Biochemist: The target is L-rhamnose 1-epimerase from Pseudoruegeria sp. SK021: MMRYGMIIGLHADKIDEYKALHAKVWPDVLAAISRNGVRNFTIFLREPENLLFGVFDYDGDDYAEAARRIDADPVTQQWYKVTEPCQKPLPSRSDGEWWSFMENVFHLD

The starting nanobody is: QVQLQESGGGLVQPGGSLRLSCAASGTFDRYSANGWYRQAPGKERELVASILATGGTDYAESVEGRFTISRDNVKNTLYLQMNSLKPEDTAMYYCRDQSSGSWGQGTQVTVSS

This is the structural model for those sequences.
């Protein structure tokens, strides 16, 4: 089981909307995430820097393929249409990134 | 809990039209998506069309250009206008509200030559 960390900014005027969306995430989005092996998914928000930190476990052998399957679900695409306008990608992001993935430097069970 | 009730299904010839309605027991959440799904015998339930509160729509490739989803926020009703119907469109059609997780009971659409 692999653990991933990712980071993205959040527009200051979208904080309340983003929190409201995540207080009741659409069930079909949750199902798409879960059936593709994502577990223990938590998003933290740090104000006033307005940074979101996502942490999750993946219990499979090909996360890139799992991510493609999640993104291909039509309900996930509709979800991105409401969440992505809230988010602010980092200036330092790699080409093709929306969320920026981070190096895992420590883990204790 | 939002309760959903579909109506408007029936038997129609190929090339015909039907309009499905989904009446909600309350107001749709402004952060929800609403959709129509269908399930033919022996197949998985599939998304046909969806609509955001802001009016943004999305369609399955197999129905794009033939079906139109809409929502009346005063009547709390979701619609699916189905034109140029084909035998492959035969299925039980269900409406869905994402925020509540509710499904309707379904309405049968049968397209037969």
């Amino acid at each position: 089981m692999m653990r991933y960390g990712m980071i993205i900014g959040l527009h200051a005027d979208k904080i309340d909307e983003y929190k409201a969306l995540h207080a009741k995430v659409w069930p079909d989005v949750l199902a798409a995430i879960s059936r593709n092996g994502v577990r223990n998914f938590t998003i933290f928000l740090r104000e006033p820097e307005n940074l979101l930190f996502g942490v999750f476990d993946y219990d499979g052998d090909d996360y890139a393929e799992a991510a493609r399957r999640i993104d291909a679900d039509p309900v996930t695409q509709q979800w991105y249409k409401v969440t992505e306008p809230c988010q602010k990608p980092l200036p330092s992001r790699s080409d093709g990134e929306w969320w920026s993935f981070m190096e895992n430097v420590f883990h204790l069970d | 809990q939002v309760q959903l009730q579909e109506s408007g299904g029936g038997l129609v010839q190929p090339g015909g039209s039907l309009r499905l309605s989904c009446a909600a027991s309350g107001t749709f959440d402004r952060y929800s998506a609403n959709g129509w799904y269908r399930q033919a015998p022996g197949k998985e339930r599939e998304l046909v069309a969806s609509i955001l509160a802001t009016g943004g729509t999305d369609y399955a490739e197999s129905v794009e250009g033939r079906f139109t989803i809409s929502r009346d926020n005063v009547k709390n009703t979701l619609y699916l206008q189905m034109n140029s119907l084909k035998p492959e469109d035969t299925a039980m059609y269900y409406c869905r509200d994402q925020s509540s997780g509710s499904w309707g009971q379904g309405t049968q659409v049968t397209v037969s030559s």

All structures and outcomes here come from computed predictions, not binding measurements.

Numbering each chain sequentially, what happens with binder mutations L to D at position 52 and S to G at 99?

Structural biologist: The variant is inferior by the score, with no reliable placement. Binder L52 in CDR2 lies against target W26, Q78 and V82, a largely nonpolar patch that probably disfavors a charge. The glycine in CDR3 may also contribute.

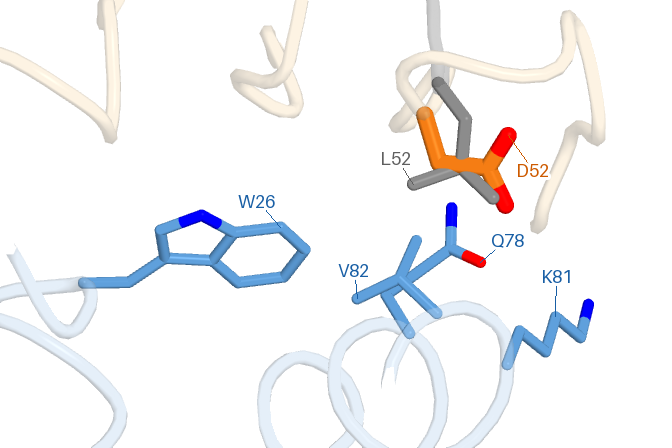
L to D at 52, overlaid on the parent's pose, with the old side chain gray, the new orange, and target W26, Q78 and V82 blue. Throughout, dashed lines are the polar contacts of just the one model drawn; the text counts only contacts that most of the models share.

Biochemist: What about A to S at position 33, G to S at 56 and Q to W at 98?

Structural biologist: This is far superior by the score and becomes the parent. Binder Q98 hydrogen-bonds to target D28, whereas W98 rests against target W26, V75 and Q78, plausibly burying more surface. Binder S33 keeps touching target W26, and S56 has no stable contact. Binder D58 gains a hydrogen bond to target Q78, while binder Y31 and Y37 lose theirs. No single mutation can take the credit.

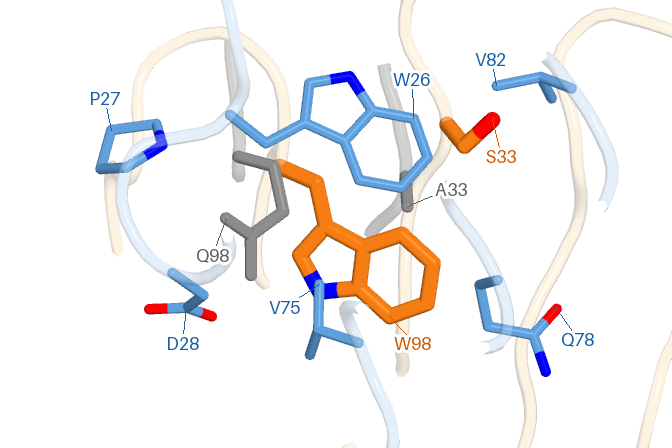
Q to W at 98 and A to S at 33, with target W26, D28, V75 and Q78.

Biochemist: And L to W at position 52 with S to T at 100?

Structural biologist: They are expected to hurt greatly, and no convincing complex forms. Binder L52 now sits against target K81 and V82, where tryptophan may be too bulky.

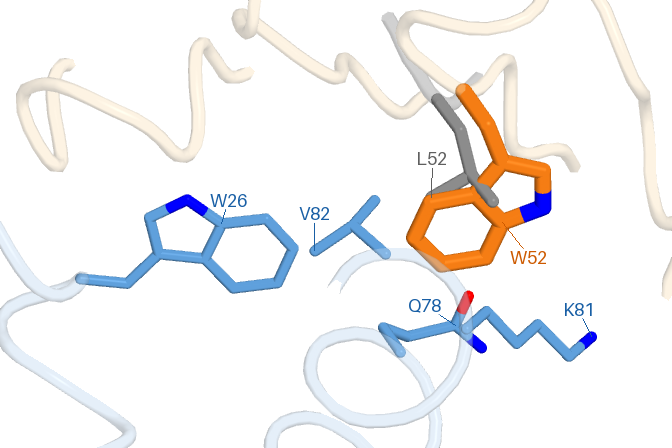
L to W at 52, beside target K81 and V82.

Biochemist: How about Y to I at position 31, D to H at 58 and R to K at 96?

Structural biologist: By the model, binding is much less likely, and the pose is uncertain. In the parent, Y31 in CDR1 covers the target's helical E17, A20 and L21, while binder D58 and R96 form salt bridges with target K81 and D28, respectively. Disturbing any of these could matter.

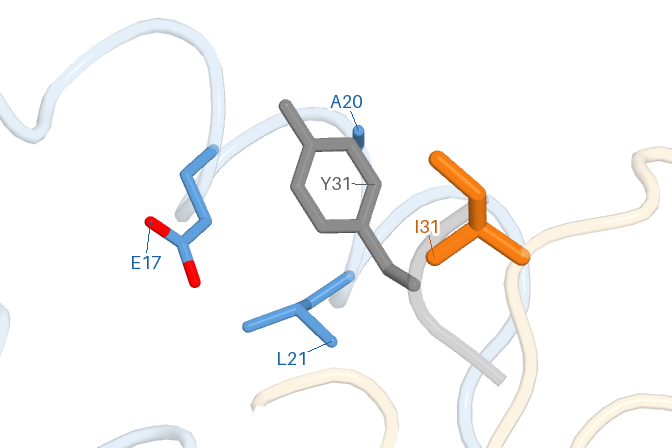
Y to I at 31, overlaid on the parent's pose near target E17, A20 and L21.

Biochemist: What does Y to H at position 31 do alone?

Structural biologist: It is expected to hurt. Histidine only grazes target A20 and W26, suggesting that a smaller, more polar ring covers that helix poorly.

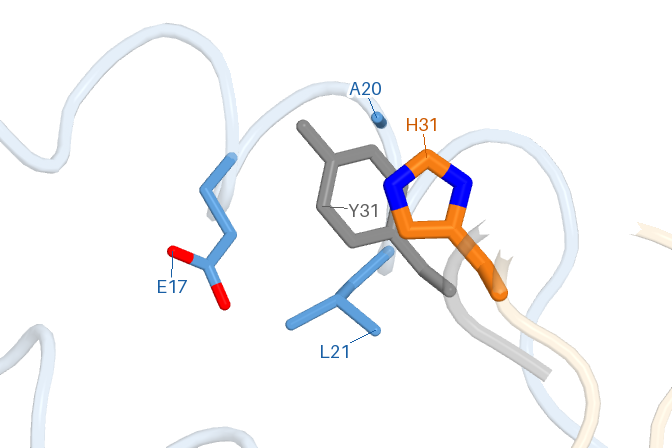
Y to H at 31, with target E17, A20 and L21.

Biochemist: And Y to R at position 31 with S to A at 100?

Structural biologist: That pair is far inferior by the score and has no dependable pose. Binder S100 only brushes target K24 and P27, so I suspect the charged arginine facing the target's nonpolar A20 and L21.

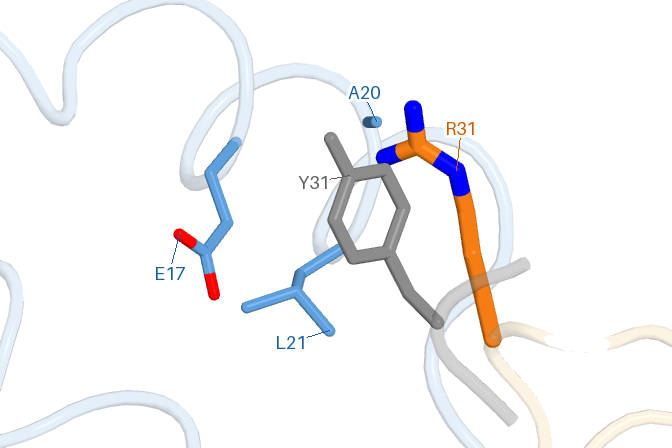
Y to R at 31, facing target E17, A20 and L21.

Biochemist: What about S to N at position 33?

Structural biologist: The variant is less likely to bind, by the model. Both versions of this CDR1 residue touch target W26, so the contacts don't explain it.

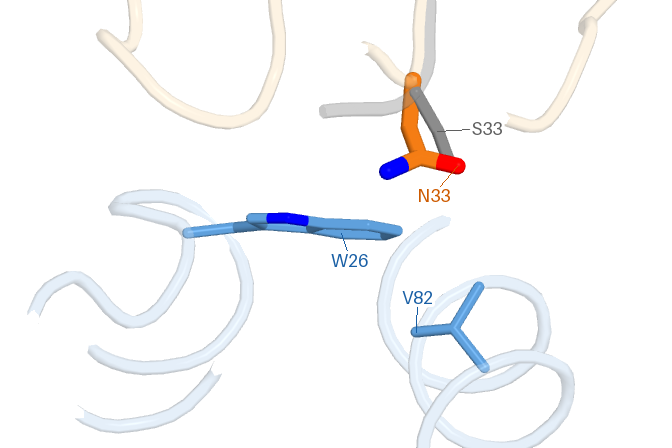
S to N at 33, near target W26 and V82.

Biochemist: How does L to M at position 52 fare with S to Y at 99?

Structural biologist: The combination is expected to hurt badly. It replaces the branched leucine against target K81 and V82 with a flexible chain, and enlarges a serine that skims the target's loop around W26. Without a trustworthy pose, I can't separate the effects.

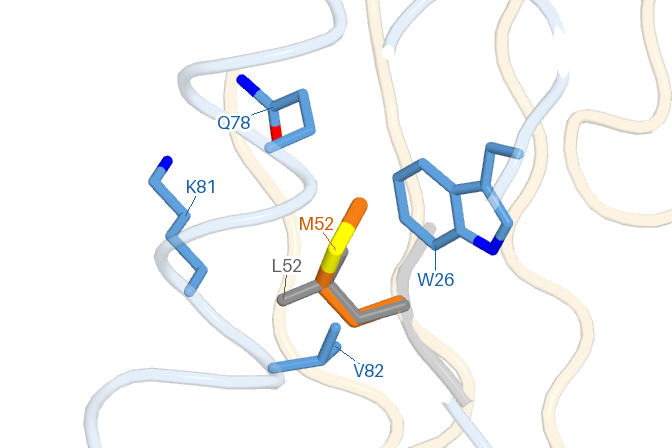
L to M at 52, beside target K81 and V82.

Biochemist: And W to V at position 98 with S to M at 100?

Structural biologist: By the score, this is far inferior, and its placement is unresolved. Valine probably cannot span target W26, V75 and Q78 as tryptophan does, though methionine may share the blame.

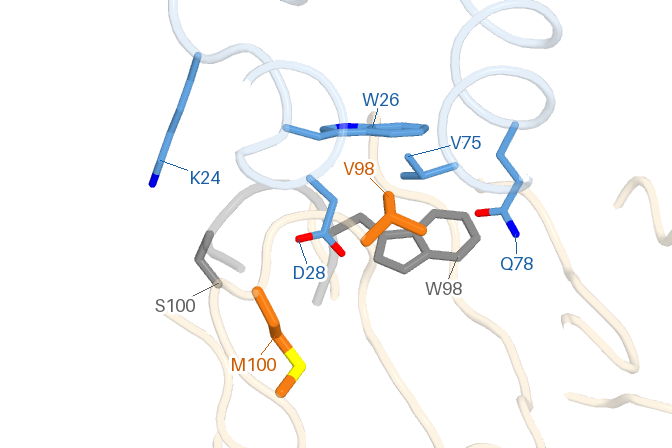
W to V at 98 and S to M at 100, with target K24, W26 and V75.

Biochemist: What about Y to F at position 31 and D to M at 58?

Structural biologist: Together they are expected to hurt. Binder F31 retains tyrosine's contacts with the target helix. M58 in CDR2 touches target Q78 but loses aspartate's hydrogen bond to it and the salt bridge to target K81, which seems the likelier cost.

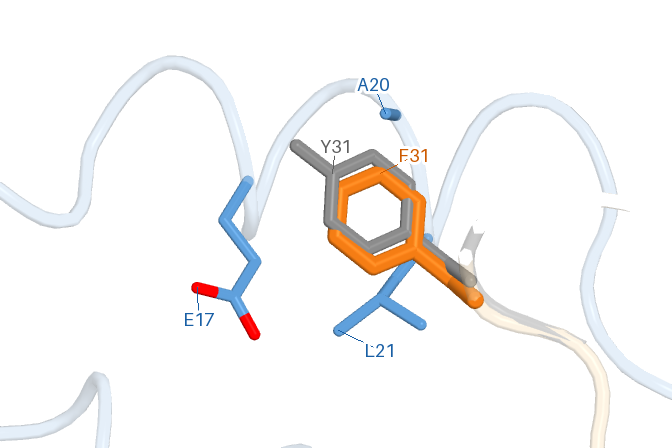
Y to F at 31, with target E17, A20 and L21.

Biochemist: And S to Y at position 50 with S to I at 99?

Structural biologist: The model makes binding much less likely and settles on no clear pose. Binder S50 in CDR2 hydrogen-bonds to target Q78, and a large ring may not fit there.

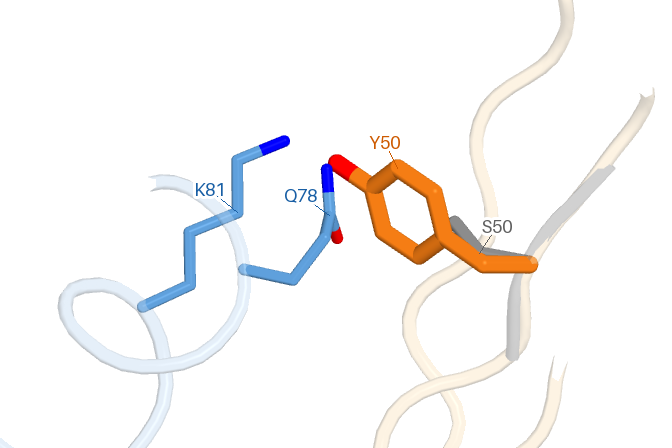
S to Y at 50, overlaid on the parent's pose near target Q78 and K81.

Biochemist: How about Y to F at position 31 with S to Y at 99?

Structural biologist: This variant is superior by the score and becomes the parent. Binder F31 contacts target A20 and L21. Where serine made only glancing contact, Y99 lies against target K24 and W26, with a backbone hydrogen bond to K24. Both mutations appeared in inferior variants, which suggests their partners there were responsible.

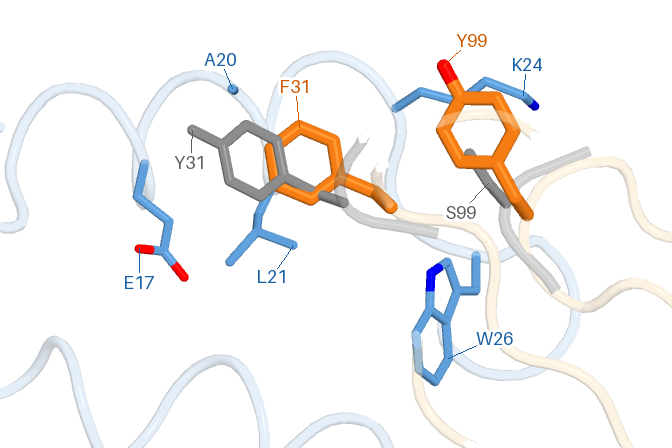
Y to F at 31 and S to Y at 99, with target A20, L21, K24 and W26.

Biochemist: What about S to A at position 33, W to Q at 98 and Y to S at 99?

Structural biologist: These reversions are expected to hurt greatly. Binder Q98 regains hydrogen bonds to target D28, and S99 keeps the backbone bond to target K24, but these apparently cannot replace the aromatic packing. Binder D58 also loses its hydrogen bond to target Q78.

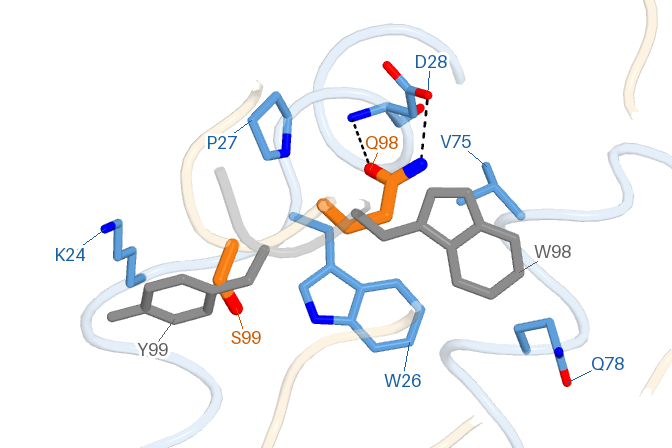
W to Q at 98 and Y to S at 99, with target K24, W26, D28 and V75.

Biochemist: And F to L at position 31 with S to W at 33?

Structural biologist: The score is about level, so the parent stays. Binder L31 loses steady contact, while W33 reaches target L21 as well as W26, perhaps compensating. Binder S50 and L52 also lose some packing.

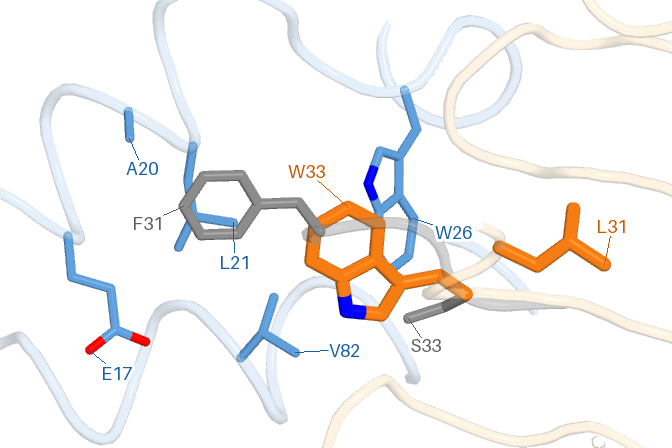
S to W at 33 and F to L at 31, near target A20, L21 and W26.

Biochemist: What of S to Y at position 50, R to V at 96 and S to T at 100?

Structural biologist: The result is far inferior by the score, with no reliable pose. Valine cannot keep binder R96's salt bridge to target D28, and tyrosine may again crowd target Q78.

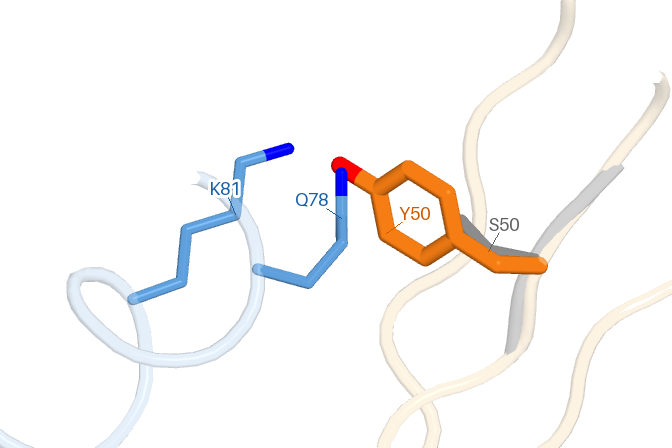
S to Y at 50, superimposed on the parent's pose beside target Q78 and K81.

Biochemist: What does S to A at position 33 do alone?

Structural biologist: It is expected to help, and is carried forward. Both residues touch target W26, and binder S50 loses its contacts with target Q78, so the gain isn't obvious. A plain methyl group may suit the target's ring better than polar serine or asparagine.

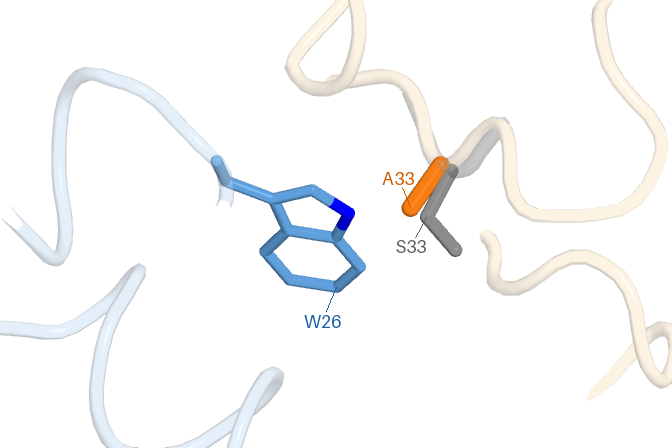
S to A at 33, against target W26.

Biochemist: And Y to W at position 99?

Structural biologist: Binding is about equally likely, by the model, so tyrosine stays. Tryptophan keeps the packing and backbone bond with target K24. It also touches target W26, to which binder F31 gains a backbone hydrogen bond, without evident benefit.

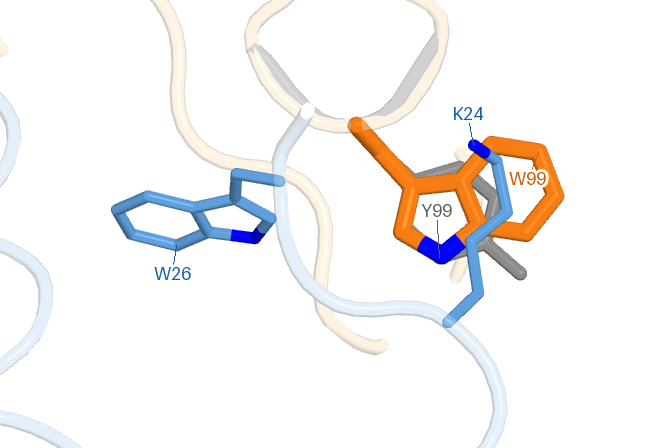
Y to W at 99, with target K24 and W26.

Biochemist: How about F to L at position 31, L to Y at 52 and S to N at 100?

Structural biologist: They are expected to hurt severely, leaving the pose uncertain. Leucine may cover target A20 and L21 less well, and tyrosine may crowd target K81 and V82.

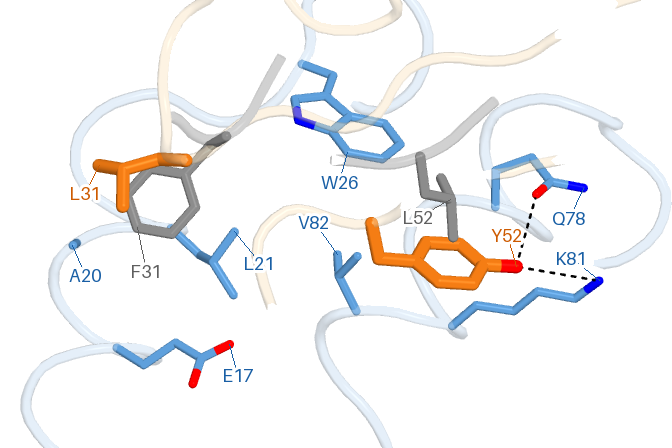
L to Y at 52 and F to L at 31, with target A20, L21, K81 and V82.

Biochemist: And W to L at position 98?

Structural biologist: That is far inferior by the score. Leucine retains target V75 but loses W26 and Q78, so being hydrophobic seems insufficient without the broad ring.

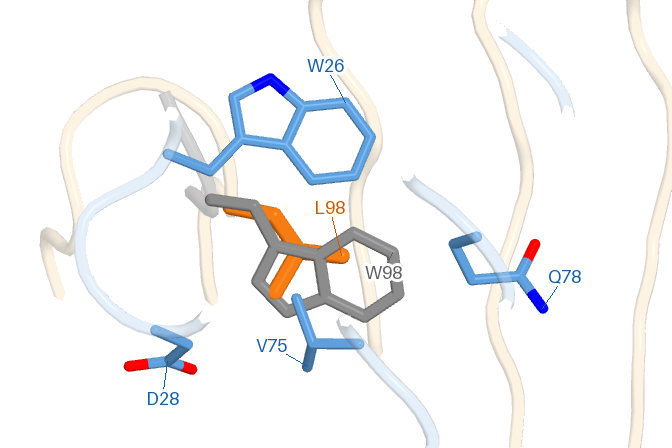
W to L at 98, near target W26, V75 and Q78.

Biochemist: Which design is best overall?

Structural biologist: The parent with alanine restored at 33, which is far superior to the start by the score and has a confidently predicted interface. It carries Y to F at 31, G to S at 56, Q to W at 98 and S to Y at 99: QVQLQESGGGLVQPGGSLRLSCAASGTFDRFSANGWYRQAPGKERELVASILATGSTDYAESVEGRFTISRDNVKNTLYLQMNSLKPEDTAMYYCRDWYSGSWGQGTQVTVSS

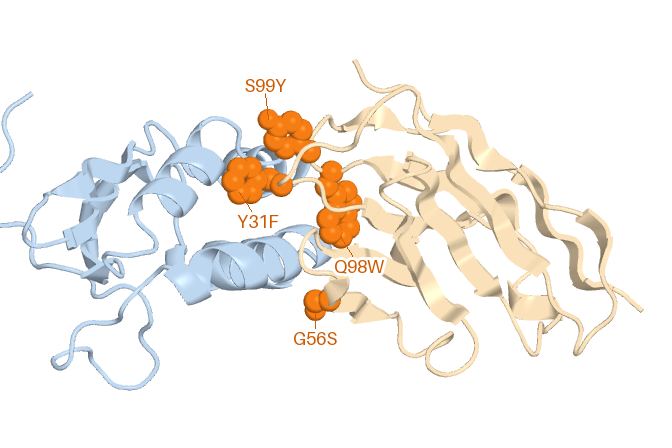
The final complex, with the target pale blue, the binder pale orange, and side chains differing from the start as orange spheres.

Biochemist: What does this target want from a binder?

Structural biologist: The predictions favor nonpolar packing around target W26, most clearly tryptophan at binder position 98, reaching target V75 and Q78 too. They favor phenylalanine or tyrosine at 31 against target A20 and L21, alanine at 33 against target W26, and tyrosine or tryptophan at 99 along target K24. They also support keeping binder L52 against target K81 and V82, and the salt bridges from binder D58 and R96 to target K81 and D28, although those positions change only alongside others.

In the binder, they disfavor smaller residues at 98, histidine at 31 and asparagine at 33. With less certainty, because other mutations accompany them, they also argue against arginine or isoleucine at 31 and tyrosine at 50.